User: The target is a DUF4248 domain-containing protein from Parabacteroides johnsonii: MQEATFRIRPYSKRELASLYFPETPTIDSTVSNLRLWIKRNGEVSEKLRETGYRTHSKIFTLRQVRILVEIFGEP

The starting antibody Fv is: VH: EVQLVESGGGLVQPGGSLRLSCAASGFTLYNKTIHWVRQAPGKGLEWVAYIKQGVGSTSYADSVKGRFTISADTSKNTAYLQMNSLRAEDTAVYYCARESKKYIPEELVYILIGFAYWGQGTLVTVSS VL: DIQMTQSPSSLSASVGDRVTITCRASQSISNFLAWYQQKPGKAPKLLIYSASSLQSGVPSRFSGSRSGTDFTLTISSLQPEDFATYYCQQVKGLPWTFGQGTKVEIK

This is the structural model for those sequences.
Amino acid sequence: MQEATFRIRPYSKRELASLYFPETPTIDSTVSNLRLWIKRNGEVSEKLRETGYRTHSKIFTLRQVRILVEIFGEP
Amino acid sequence: EVQLVESGGGLVQPGGSLRLSCAASGFTLYNKTIHWVRQAPGKGLEWVAYIKQGVGSTSYADSVKGRFTISADTSKNTAYLQMNSLRAEDTAVYYCARESKKYIPEELVYILIGFAYWGQGTLVTVSS
Amino acid sequence: DIQMTQSPSSLSASVGDRVTITCRASQSISNFLAWYQQKPGKAPKLLIYSASSLQSGVPSRFSGSRSGTDFTLTISSLQPEDFATYYCQQVKGLPWTFGQGTKVEIK
């Protein structure tokens, strides 16, 4: 039985950001980094918007996590 | 068909700088993770750094932190290792390697395989 | 940092021998361990991932196992092409540390 490195499921924004940026010292900075990378990527931003994502959302849905992984790669 | 080719190695004096390149082919670097691993002559393997290209996330071994910078250029499908303030103990063959994972769609999970693809290495010699 | 203590540092063996190489992790790393083979002048080659899973294209004489924090690479019947240096690597936590290596030499 093999342990998974990463599961595609819903995540809080804080949780997912920490997975993408494990070396960033503060949670606020990790969330800011992820938010910046989303903003800088027009394809990600557009696809997330189509799912109802908003900047103040606390949770990424499974569909939204799939979008991030498809474009940014898995954490 | 997946290939990684390192270049940029050579002889440099202590305190000098050198930039290594890792040119990727057969896959898009854009959403992959590239690592640098080095091996001093007659010694074992030492992990140096990684870059997760899709989000620009990086990490460094303590031995190189503050002196080495990893980066990538998506348009050239190439990762770089900028090495500054080089020391004799940085003498090594430098390999780039791709982090590989197995995706299991029935479970929606990724399983880390490790480094399935390596370049052939480039030698860096730091000597007076 | 997670230390990987690999033993023996070297061994001599004959073709056909069963060879066992051990790595011990300084803390729990679950199954996040890989084994590599390296021949002189070449890059390492992945043999085993997830402690016991055989990488594609690797002969079945290679196997890996785990007992707690102790990990074992076994070559069931050593072949001439297996004389090389072997490394374990933990991939549980950064930095992804390697064992010191085990050189397998012809007797």

How does it sit?

Reply: All structures and binding outcomes here come from a model, not from measurement. Numbering runs sequentially along each chain.

Heavy CDR3 pairs backbone to backbone with target T5, F6 and I8, while heavy Y110 rests against target F6, I8, V69 and E74. Heavy V55 meets an aromatic patch of target Y20, F21, W37 and F72. The light chain mostly contacts the target's N-terminus.

User: What does heavy K101N do? The lysine forms a salt bridge with target E74 and hydrogen-bonds to the backbone of target P75.

Reply: Predicted affinity increases, and this becomes the template, the best design so far on which new mutations are made. The asparagine hydrogen-bonds to target E74 and touches target M1, while heavy L112 gains a backbone bond with target A4. A shorter polar side chain may let the N-terminus settle closer.

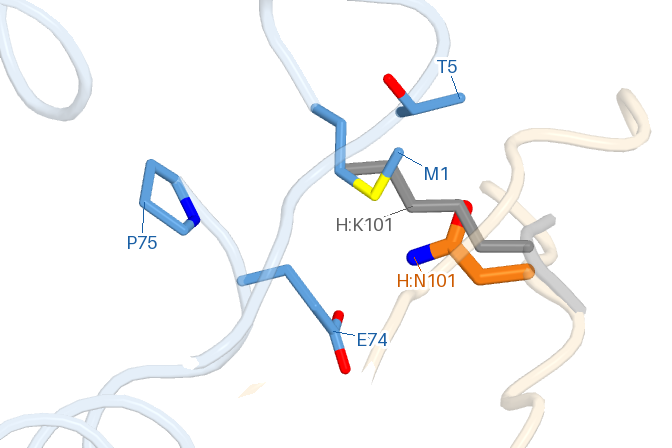
Heavy K101N is shown with the old side chain gray, the new one orange, and target M1, T5, E74 and P75 blue. These views use one predicted model apiece and draw its polar contacts as dashes; the description keeps to bonds found in a majority of the models.

User: What about heavy E99S + heavy K102Y? The glutamate hydrogen-bonds to the backbone of target M1, and the lysine has no lasting contact.

Reply: The pair is predicted to bind worse, so the template stays. Neither new residue engages the target. Losing the bond to M1 is a plausible cause, though the two mutations are not separated.

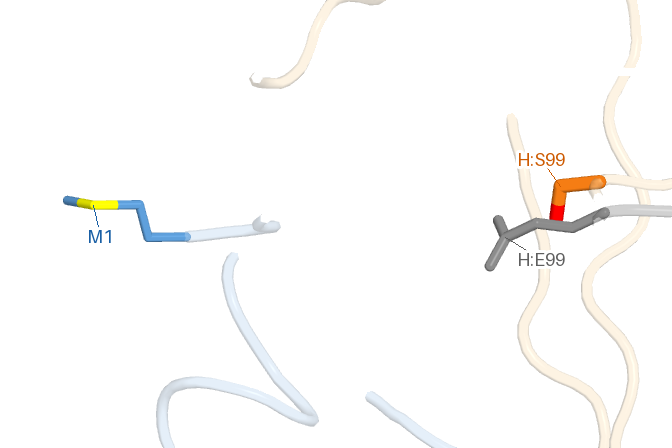
Heavy E99S is shown beside target M1.

User: And heavy Y50L + heavy L108F? The tyrosine grazes target P22, and the leucine shares a backbone hydrogen bond with target I8.

Reply: This step is predicted to weaken binding greatly and is dropped. Heavy L50 makes no persistent contact, and heavy F108 keeps the backbone bond. Elsewhere, heavy L112 loses its bond to target A4 as contacts along CDR3 rearrange. The loop may sit less well, but neither mutation can be singled out.

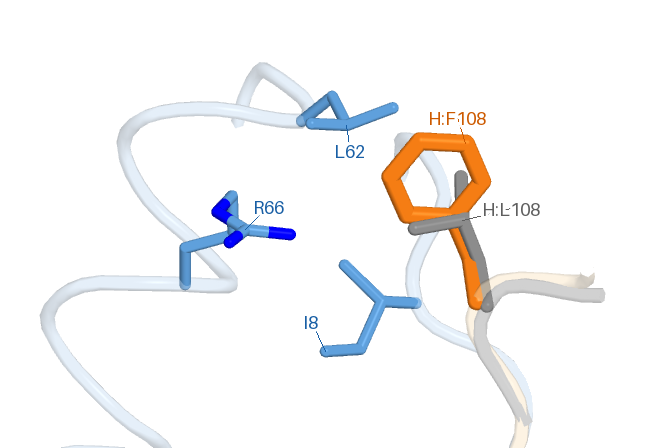
Heavy L108F appears with target I8, L62 and R66.

User: Heavy T33 has no regular contact with the target. How does heavy T33Y fare?

Reply: By the model, it is far less likely to bind, and the template is unchanged. No reliable bound arrangement emerges, so there are no contacts to explain the result. The larger ring may need adjustments that this template does not readily make.

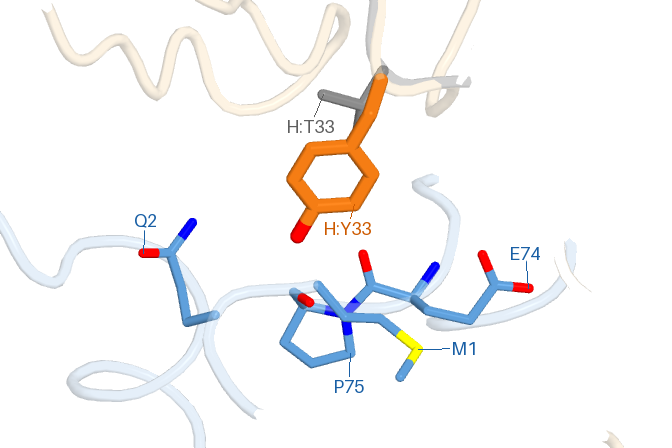
Heavy T33Y is laid onto the template's pose near target M1, Q2, E74 and P75.

User: Consider heavy G54I + heavy E99S. The glycine brushes target W37 and F72, and the glutamate holds the backbone of target M1.

Reply: Predicted affinity decreases, so neither is kept. The isoleucine leans on target F72, but heavy N31 loses its own contact there, and the serine again lacks the bond to M1. Both steps containing E99S lose ground, which suggests that bond matters without proving it.

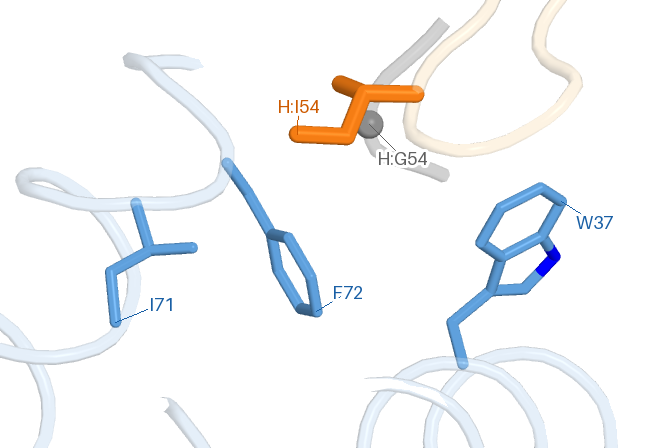
Heavy G54I is drawn with target W37, I71 and F72.

User: What happens with heavy V55F + heavy Y110R? The valine sits on the aromatic patch, and the tyrosine touches target M1, F6, I8, V69 and E74.

Reply: Together they are predicted to destabilize the complex severely, and the template stands. The model cannot place this variant with confidence. Arginine probably suits the tyrosine's largely nonpolar surroundings poorly, although the phenylalanine could contribute too.

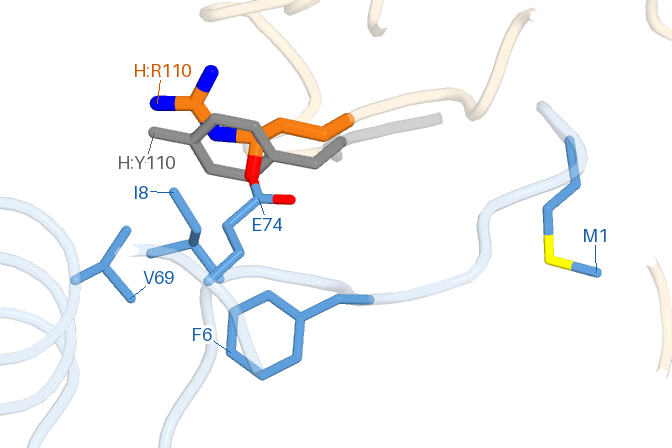
Heavy Y110R is shown among target M1, F6, I8, V69 and E74.

User: How about heavy L112M + light F32W? The leucine touches target A4 and pairs with its backbone, and the phenylalanine lies against target A4 and T5.

Reply: This pair is predicted to strengthen binding, and both join the template. The new residues keep those contacts. In addition, heavy V109 reaches target T5, heavy N101 closes against target E74, and light K92 gains a backbone bond with target A4. A flexible methionine and a broader ring may cradle this stretch more snugly, though their separate shares are unknown.

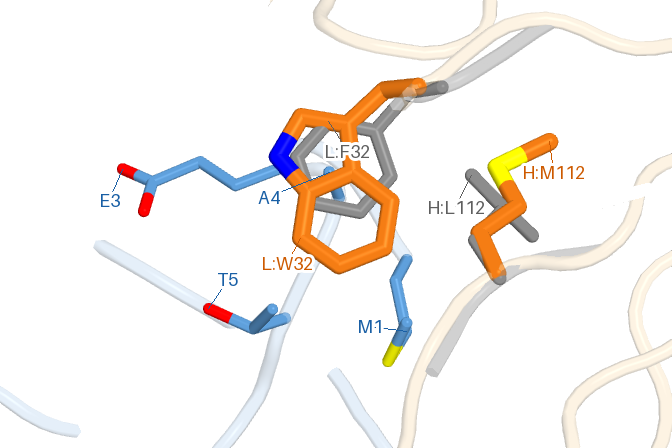
Heavy L112M + light F32W appear with target M1, E3, A4 and T5.

User: What does heavy G54A do to the glycine's light contact with target W37 and F72?

Reply: Predicted affinity is about the same, so glycine stays. The added methyl meets target F72, while heavy K52 loses contact with target Y20 and P75, and heavy V55 no longer rests on target W37. The gain and losses may cancel.

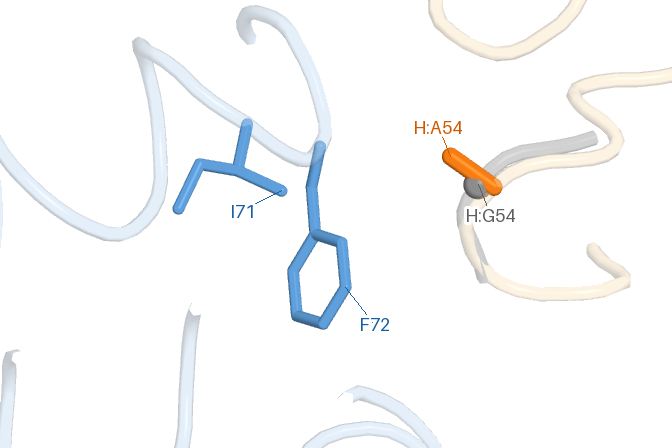
Heavy G54A is shown next to target I71 and F72.

User: And heavy L108N + heavy Y110K? The old residues pair with the backbones of target I8 and F6 respectively, and the tyrosine ring covers the surface around them.

Reply: The variant is predicted to bind far worse and is set aside. It has no dependable docked structure. As with arginine, putting a charge in place of the ring is a likely cause, but the asparagine may also disturb the loop.

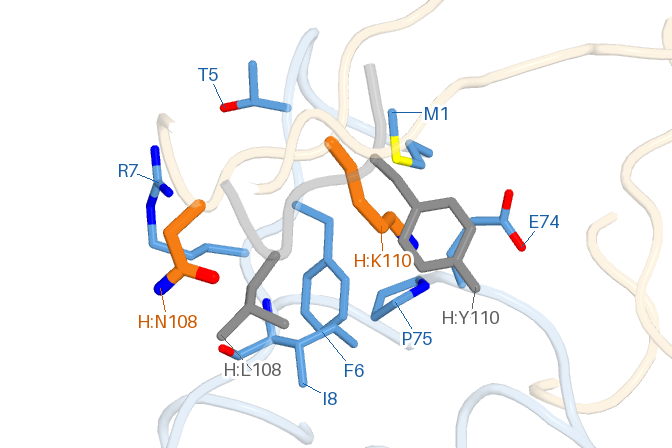
Heavy L108N + heavy Y110K are overlaid on the template's pose near target M1, F6, R7, I8 and E74.

User: Light K92 has that backbone bond with target A4. What comes of light K92R?

Reply: Predicted binding is essentially unchanged, and the template keeps lysine. Arginine makes the same bond, and heavy Y30 picks up a contact with target I71. A main-chain interaction presumably depends little on which long, basic side chain is attached.

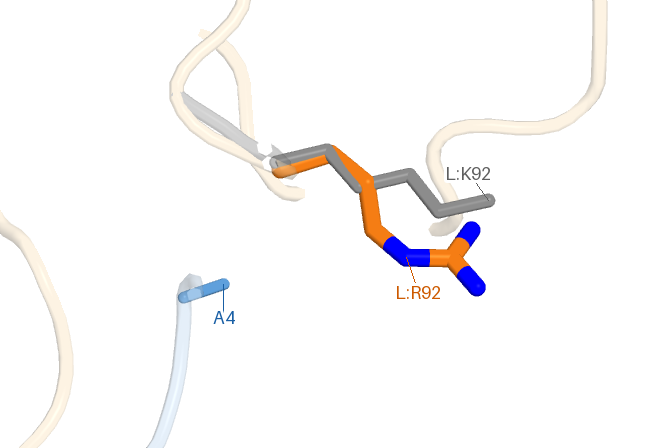
Light K92R is drawn beside target A4.

User: What about heavy V55Y + heavy G56R? The valine covers the aromatic patch, with its backbone bonded to target W37, which the glycine only skims.

Reply: Predicted affinity holds roughly level, so neither is adopted. The tyrosine keeps the valine's contacts, the arginine lies against target W37, and heavy K52 loses target Y20. The patch seems to accept a larger residue without rewarding it. That also points toward heavy Y110R as the main problem in its earlier pairing with heavy V55F.

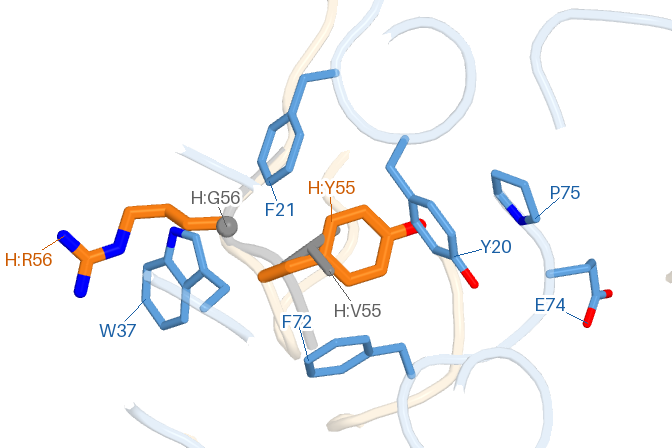
Heavy V55Y + heavy G56R are shown with target Y20, F21, W37 and F72.

User: Light L94 just reaches target Q2. How does light L94K do?

Reply: It is predicted to weaken binding, leaving the template as it is. The lysine makes fuller contact with target Q2, but heavy E99 and N101 both lose their hold on target M1. In this setting, it may pull the N-terminus out of place.

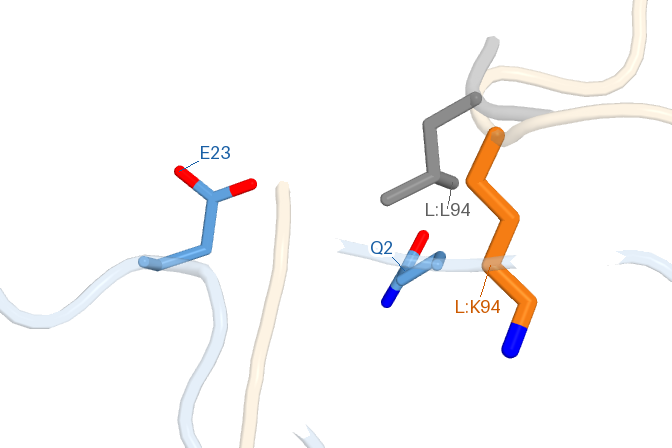
Light L94K appears with target Q2 and E23.

User: Consider heavy E99F + heavy Y110E. The glutamate bonds to the backbone of target M1, and the tyrosine touches target M1, F6, I8, V69 and E74.

Reply: Predicted affinity decreases sharply, and both are discarded. The model finds no convincing placement. Glutamate at heavy 110 would face nonpolar residues and the like charge of target E74, while phenylalanine at heavy 99 cannot make a side-chain hydrogen bond. Either could be costly.

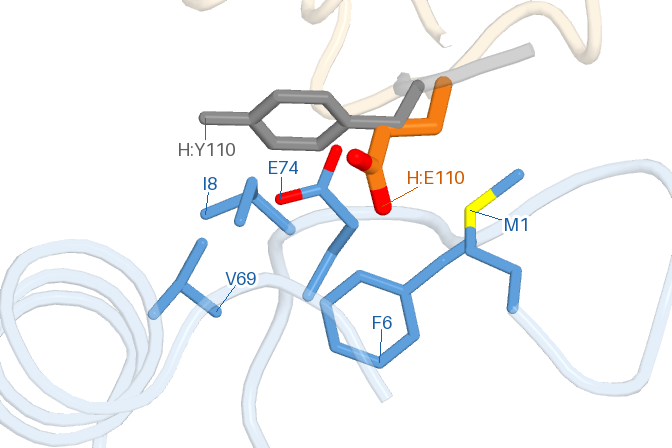
Heavy Y110E is superimposed on the template's pose among target M1, F6, I8, V69 and E74.

User: What happens with heavy Y50H + heavy V109E? The tyrosine grazes target P22, and the valine rests on target T5 and R7.

Reply: This variant is much less likely to bind, by the model, and is not carried forward. Its position on the target is too uncertain to read contacts from. Glutamate might seem a match for target R7, but valine may better support the extended backbone pairing. The histidine could equally be responsible.

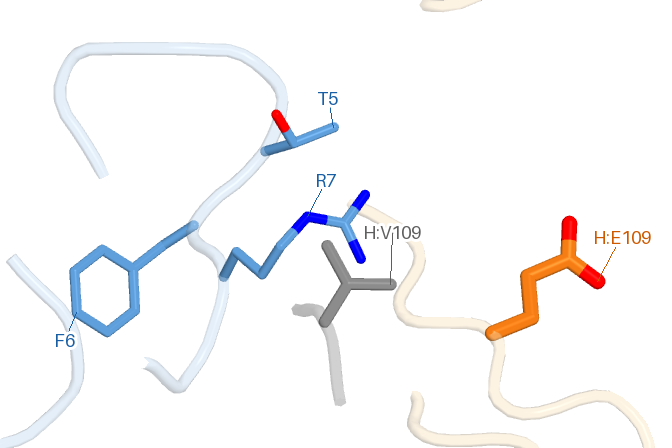
Heavy V109E is laid onto the template's pose beside target T5, F6 and R7.

User: And heavy T33Y + light L94K? The threonine has no lasting contact, and the leucine brushes target Q2.

Reply: The combination is predicted to bind better and becomes the template. Heavy Y33 lies against target M1 and P75 and hydrogen-bonds to target Q2, as heavy Y50 now does. Light K94 sits at the edge of target E23, and heavy K52 moves its bond from the backbone of target E74 to that of F72.

Each mutation alone lowers predicted affinity, so they may cooperate, perhaps with the tyrosines holding Q2 while the lysine turns toward E23. However, the lone T33Y step precedes heavy L112M + light F32W, which may also help accommodate the ring.

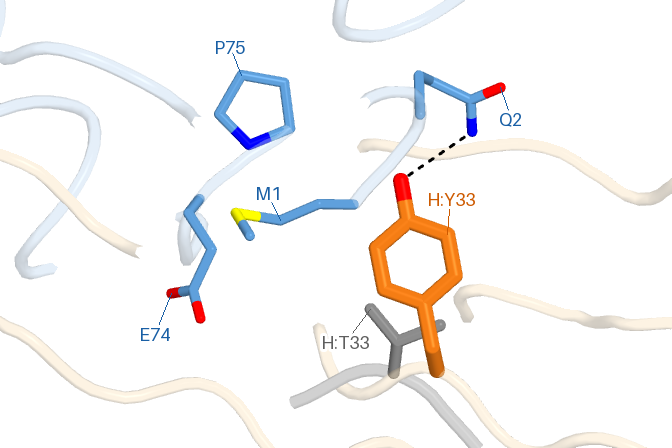
Heavy T33Y is shown with target M1, Q2, E74 and P75.

User: Which design is best overall, and what does this target want?

Reply: The best carries heavy T33Y + K101N + L112M and light F32W + L94K. It is predicted to bind far better than the start, with a confidently modelled interface: VH: EVQLVESGGGLVQPGGSLRLSCAASGFTLYNKYIHWVRQAPGKGLEWVAYIKQGVGSTSYADSVKGRFTISADTSKNTAYLQMNSLRAEDTAVYYCARESNKYIPEELVYIMIGFAYWGQGTLVTVSS VL: DIQMTQSPSSLSASVGDRVTITCRASQSISNWLAWYQQKPGKAPKLLIYSASSLQSGVPSRFSGSRSGTDFTLTISSLQPEDFATYYCQQVKGKPWTFGQGTKVEIK

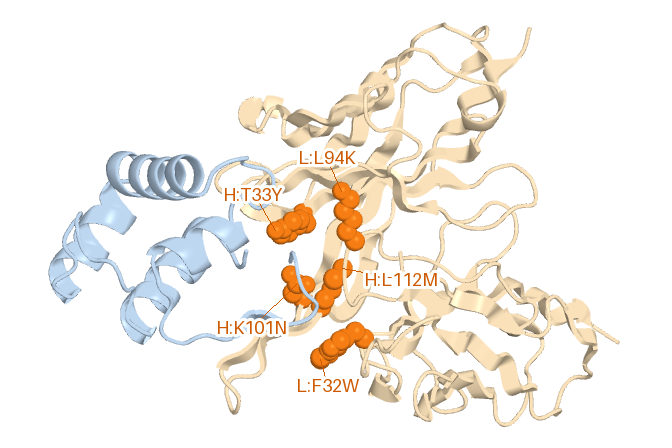
The final complex has the target in pale blue, the binder in pale orange, and side chains that differ from the start as orange spheres.

The predictions favor gripping the target's N-terminal stretch by its backbone, with heavy L108, Y110 and M112 bonding to target I8, F6 and A4. Around those bonds they favor nonpolar packing: tyrosine at heavy 110, valine at heavy 109, and heavy M112 together with light W32. Near target M1 and E74, they prefer hydrogen-bonding side chains, glutamate at heavy 99 and asparagine over lysine at heavy 101. Heavy Y33 and Y50 hold target Q2, and valine at heavy 55 suffices for the aromatic patch.

They argue against charges at heavy 110 and against replacing heavy E99 or Y50, although all that evidence comes from paired mutations. Extra bulk at heavy 54 to 56 brings no predicted gain, and heavy T33Y and light L94K are favored only where they appear together.